Interviewer: A histidine on a loop, right beside a phenylalanine, marks this site on a glyoxalase from Streptomyces. The binder facing it is a helical minibinder of 64 residues.

The target sequence is: MTILKTYARLWTEDLDRALPLLEQLTGAQVDLRLTFHAVELAALGDFLVIAGPADERAKYAHASATVVVDDLDDLRTTLTAAGATVTTPTTAGPTGRFLYARHLDGAEIEYVEWTPELRRRLLGR

The starting design is: SLSEEDQEFLVQLYKDLYKAFMAVVEEMEAEGEADSEEGKARIAEQFQQMLSFYFSMVEYLANQ

How should we read what follows?

Designer: Every structure and outcome here comes from a computer prediction, and none is measured. Each round makes a swap or two in the current lead, meaning the best design so far, and is compared with it. The binder initially meets the target with two helices, reaching the histidine, H37, a loop running from P89 to G96, and a helical stretch containing E117 and R121.

Interviewer: We begin with D6L, early in the binder's first helix. How does it fare?

Designer: It ranks lower. D6 only grazes the target's R121, and with leucine the model cannot place the binder with confidence. Losing a negative charge near that arginine may matter, though so faint a contact explains little.

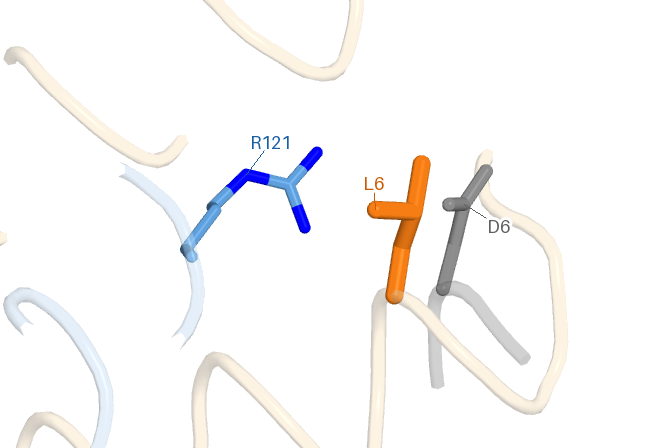
D6L beside the target's R121, with the old side chain in gray, the new one in orange and target residues in blue. Each close-up shows one of several predicted models, with close polar atoms joined by dashes; a bond that most other predictions lack is treated as absent in the text.

Interviewer: What about V24K, further along that helix?

Designer: The calculation disfavors it. V24 rests against the target's T91, A92 and R97, while the lysine variant has no reliable placement. A long, positive side chain probably suits a close fit beside an arginine poorly.

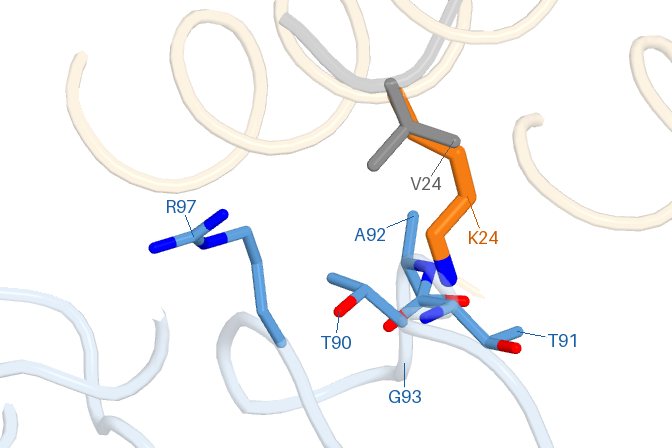
V24K overlaid on the earlier design's pose, with the target's T90, T91, A92, G93 and R97.

Interviewer: And Q12N, also in the first helix?

Designer: That ranks higher and becomes the current lead. Both amides lie against the target's E117. Asparagine is shorter by a methylene and may fit more neatly, but the contacts show no reason for the gain.

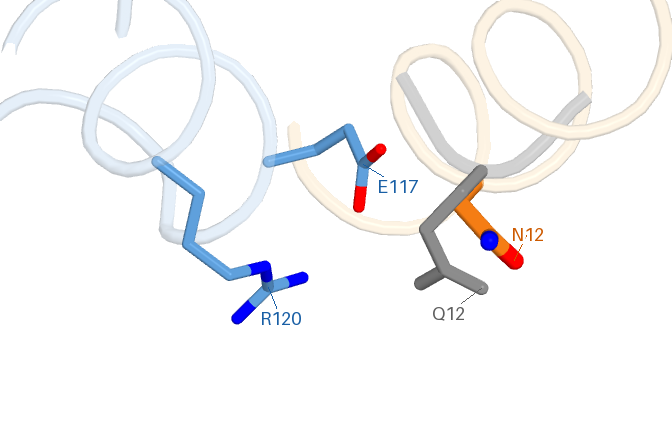
Q12N with the target's E117 and R120.

Interviewer: What happens with V24A and E27H together?

Designer: The pair ranks much lower, and no dependable pose emerges. Alanine offers less surface than valine to the target's T91, A92 and R97. Histidine removes the charge that lets E27 form a salt bridge with the target's R76, although E27 also sits near the similarly charged D73. Either swap could be responsible.

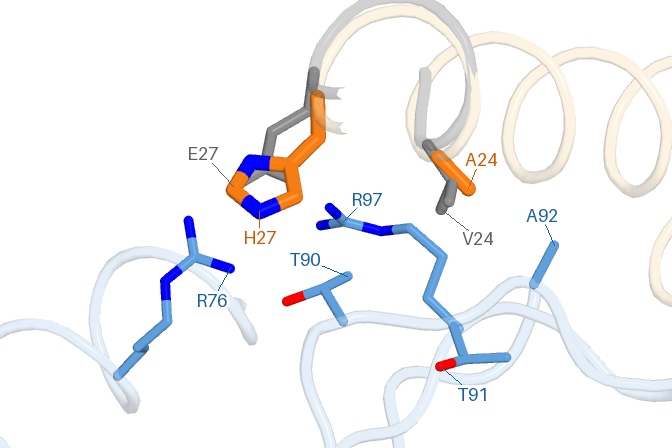
V24A and E27H overlaid on the earlier design's pose, with the target's R76, T90, T91, A92 and R97.

Interviewer: In the second helix, how does Q46M do?

Designer: It is strongly favored, and we carry it forward. Q46 lies against the target's T91 and A92 and hydrogen-bonds to the A92 backbone. Methionine gives up that bond but keeps the packing, while the binder's R42 gains a hydrogen bond to the backbone of the target's T90. I infer that a flexible, nonpolar chain settles well against the methyl groups of threonine and alanine.

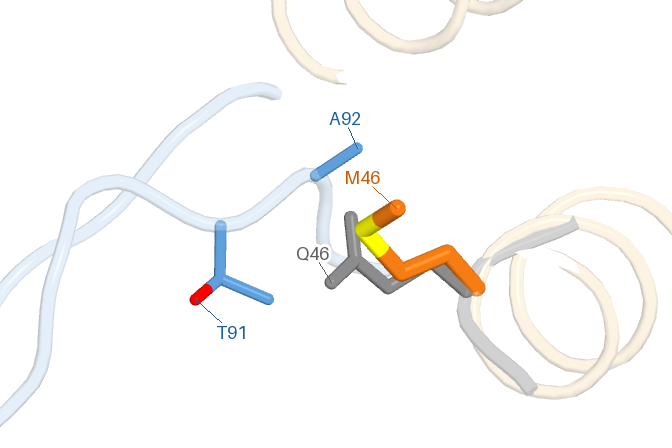
Q46M with the target's T91 and A92.

Interviewer: Then what does M46L do at the same position?

Designer: It ranks far lower. Where methionine lies along the target's T91 and A92, leucine leaves the binder's position uncertain. Both are hydrophobic, so shape is the likely difference: leucine branches and has less reach.

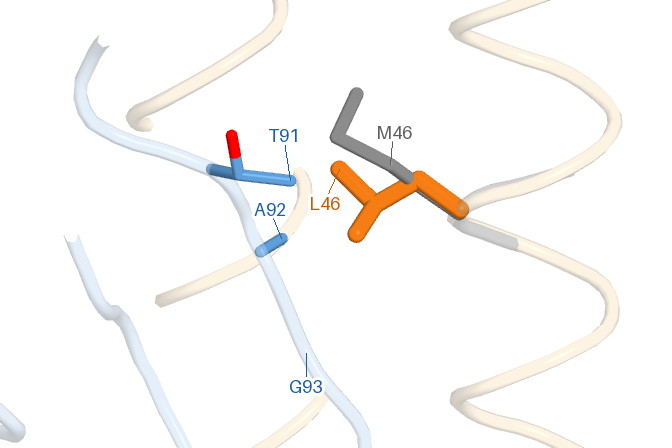
M46L overlaid on the earlier design's pose, with the target's T91, A92 and G93.

Interviewer: How about F9I with Q49E, one swap in each helix?

Designer: The calculation strongly disfavors them. F9 lies against the target's E117 and R121, whereas isoleucine finds no lasting contact. Q49 touches the target's F36 and H37; glutamate hydrogen-bonds to H37 and stays against it, but lets go of F36. The binder's L17 also leaves the target's T95. Both swapped sites lose packing, so I cannot single one out.

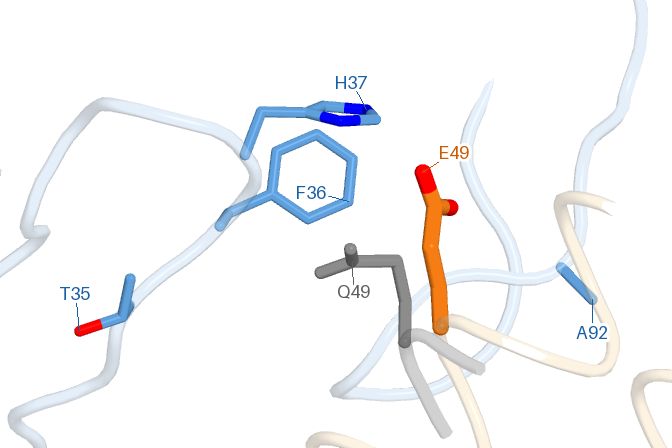
Q49E with the target's T35, F36, H37 and A92.

Interviewer: Back at binder position 46, what comes of M46W?

Designer: Tryptophan ranks far below methionine. It still touches the target's T91 and A92, but the binder's R42 loses its hydrogen bonds to T91 and the T90 backbone. A new salt bridge from the binder's D6 to R121 does not compensate. The rigid ring may keep the helix from sitting properly against the loop.

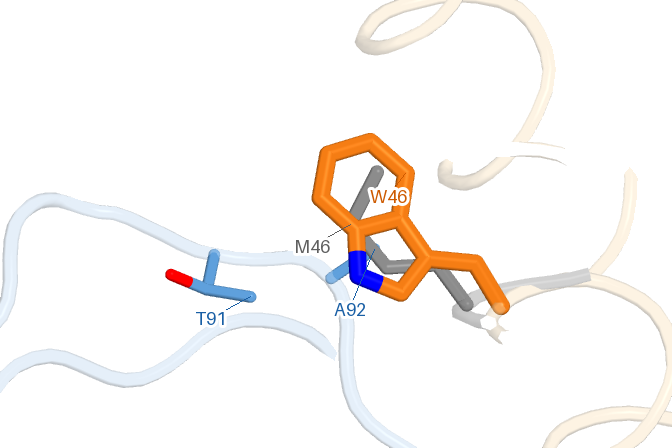
M46W with the target's T91 and A92.

Interviewer: F9Y adds just a hydroxyl. What is the result?

Designer: A much lower ranking. Tyrosine meets the target's E117 and R121 just as phenylalanine does, and the visible loss is elsewhere, between the binder's L17 and the target's T95. The hydroxyl may be awkward to accommodate, but the contacts do not account for so large a drop.

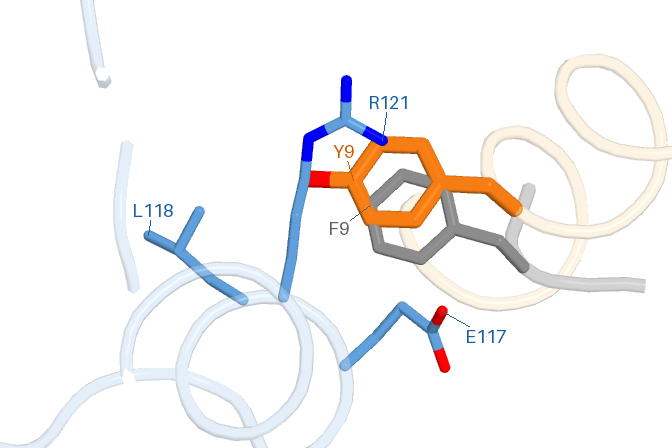
F9Y with the target's E117, L118 and R121.

Interviewer: Where does A20K, in the first helix, land?

Designer: Far below the current lead. A20 tucks against the target's R97, and with lysine the prediction settles on no trustworthy arrangement. Crowding and repulsion from the arginine are both plausible, echoing V24K one helical turn away.

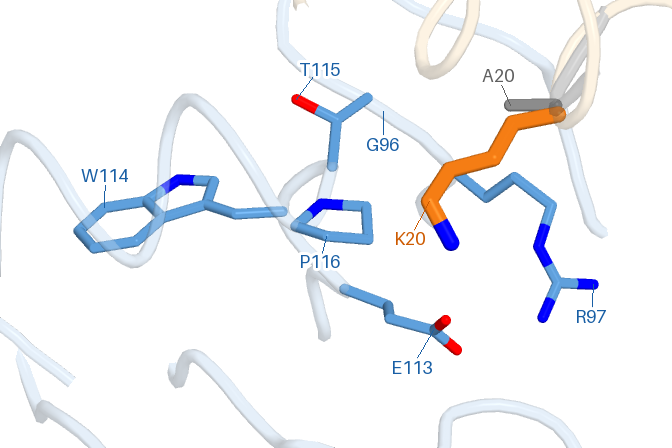
A20K overlaid on the earlier design's pose, with the target's G96, R97, E113, W114, T115 and P116.

Interviewer: And the charge reversal E45R, in the second helix?

Designer: It is disfavored. E45 rests on the target's H37 and hydrogen-bonds to it, while arginine makes no persistent contact. A carboxylate can accept a hydrogen bond from histidine, which arginine's side chain cannot. The binder gains a salt bridge from D6 to R121 and packing from F9 to L118, apparently too little to make up for it.

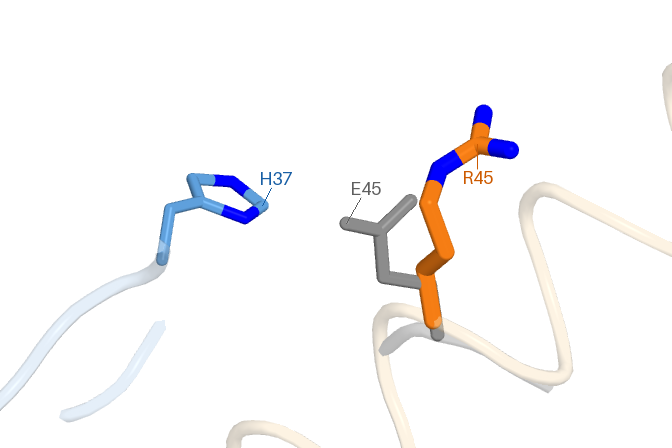
E45R with the target's H37.

Interviewer: How does F9V compare?

Designer: It ranks lower. Valine keeps the contact with the target's E117 but no longer reaches R121, and the binder's N12 and L17 lose their packing on E117 and T95 respectively. Taken with the tyrosine result, this suggests a preference for a broad ring with no polar tip.

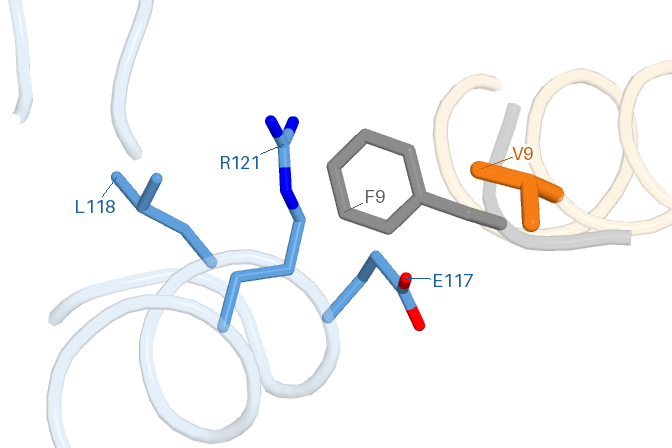
F9V with the target's E117, L118 and R121.

Interviewer: What about M50Q, in the second helix?

Designer: The calculation favors it, so it joins the current lead. M50 has no stable contact with the target, whereas glutamine lies against G93 and hydrogen-bonds to its backbone. Glycine leaves its backbone accessible, which probably suits an amide. The binder's D16 also ceases to sit close to the negative E117. L17 loses T95 here too, so that loss alone need not sink a design.

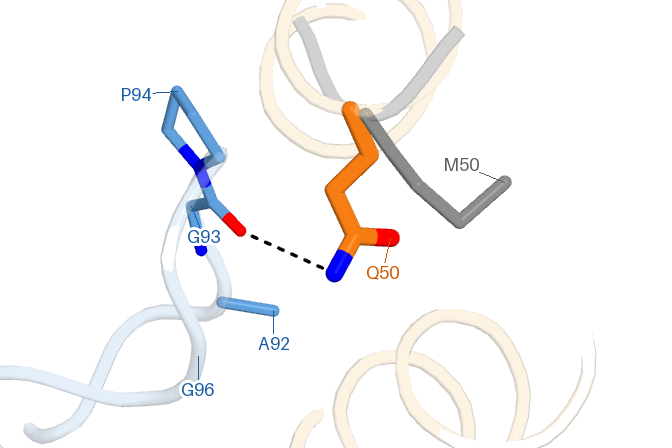
M50Q with the target's A92, G93, P94 and G96.

Interviewer: What do F21N and F53Y do together?

Designer: They rank much lower. Binder position 21 only brushes the target's A92 with either residue. F53 packs against the target's L34 and P94, while tyrosine meets F36, G93 and P94, and the binder shifts. Its S56 reaches L34 and it gains contacts with L118 and R121, but A20 leaves R97, and V24 leaves T90 and A92. The shift may be costly, though neither swap can be assigned the blame.

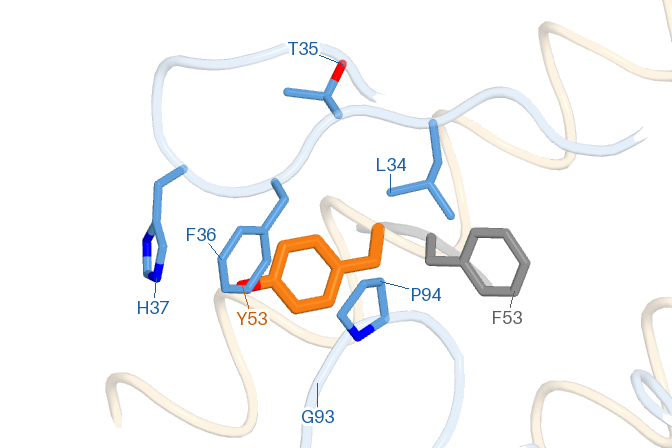
F53Y with the target's L34, T35, F36, H37, G93 and P94.

Interviewer: And F21A on its own?

Designer: That is disfavored. Alanine skims the target's A92 as phenylalanine does, yet the binder's R42 loses its hydrogen bond to T91. Perhaps the ring supports the binder's own helices. That would also fit the asparagine variant, but it remains an inference.

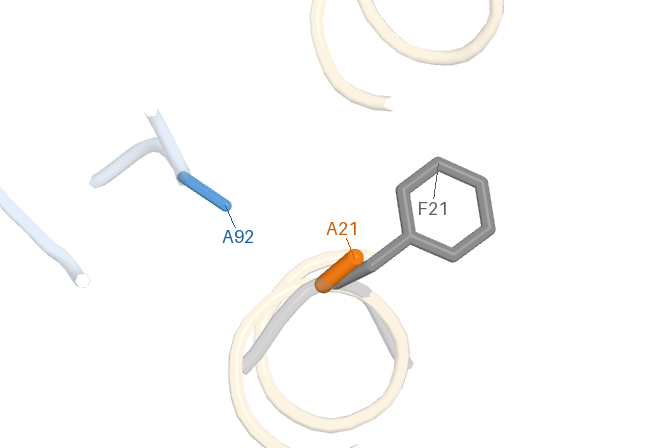
F21A with the target's A92.

Interviewer: How do D16E in the first helix and S56Q in the second fare?

Designer: Together they rank higher, and both are kept. D16 touches the target's T115 and P116 and hydrogen-bonds to the E117 backbone. The longer glutamate retains all that, packs against E117 despite their matching charges, and forms a salt bridge with R120. S56 has no consistent contact, whereas glutamine lies against the target's L34 and T35 and hydrogen-bonds to the T35 backbone. The binder's L17 regains T95, while V24 loses packing on T90 and R42 on P89. Extra reach plausibly helps at both sites, but their contributions cannot be separated.

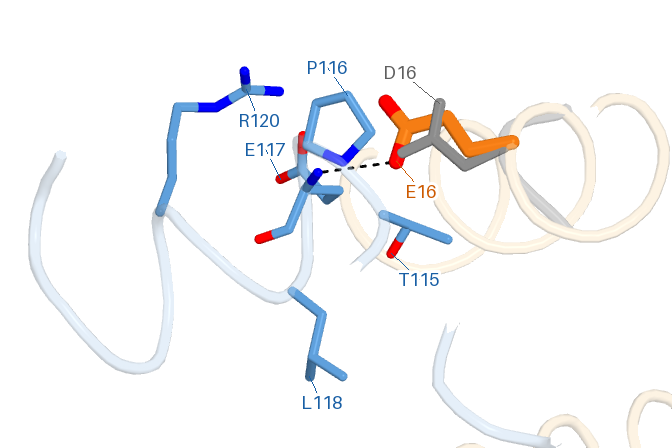
D16E with the target's T115, P116, E117, L118 and R120.

Interviewer: Which design comes out best overall?

Designer: The one carrying Q12N, D16E, Q46M, M50Q and S56Q. It ranks far higher than the start and has a confidently predicted interface, though whether it really binds is unknown.

Its sequence is: SLSEEDQEFLVNLYKELYKAFMAVVEEMEAEGEADSEEGKARIAEMFQQQLSFYFQMVEYLANQ

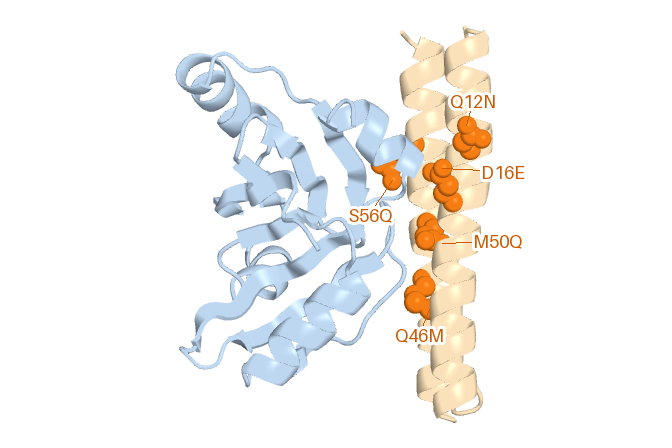
The whole final complex, with the target in pale blue, the binder in pale orange and side chains that differ from the start as orange spheres.

Interviewer: So what does this target want from a binder?

Designer: The predictions favor a close fit along the target's central loop: methionine at binder position 46 against T91 and A92, compact A20 and V24 beside R97, and R42 and Q50 hydrogen-bonding to the loop. On one flank, they favor phenylalanine at 9 against E117, L118 and R121, and asparagine at 12. On the other, they favor glutamate at 45 for H37. Phenylalanine at 21 is preferred despite scarcely meeting the target.

The longer E16 and Q56, reaching R120 and the T35 backbone, are favored as a pair. The best design also keeps F53 in a largely hydrophobic patch, Q49 against F36 and H37, and E27 paired with R76, although none of these is changed alone.

The calculation disfavors lysine near the target's R97 and arginine facing H37. It also disfavors leucine for the binder's D6, leucine or tryptophan at 46, and tyrosine or valine at 9. Here, even a chemically similar side chain can rank much lower, so match shape and reach as well as polarity.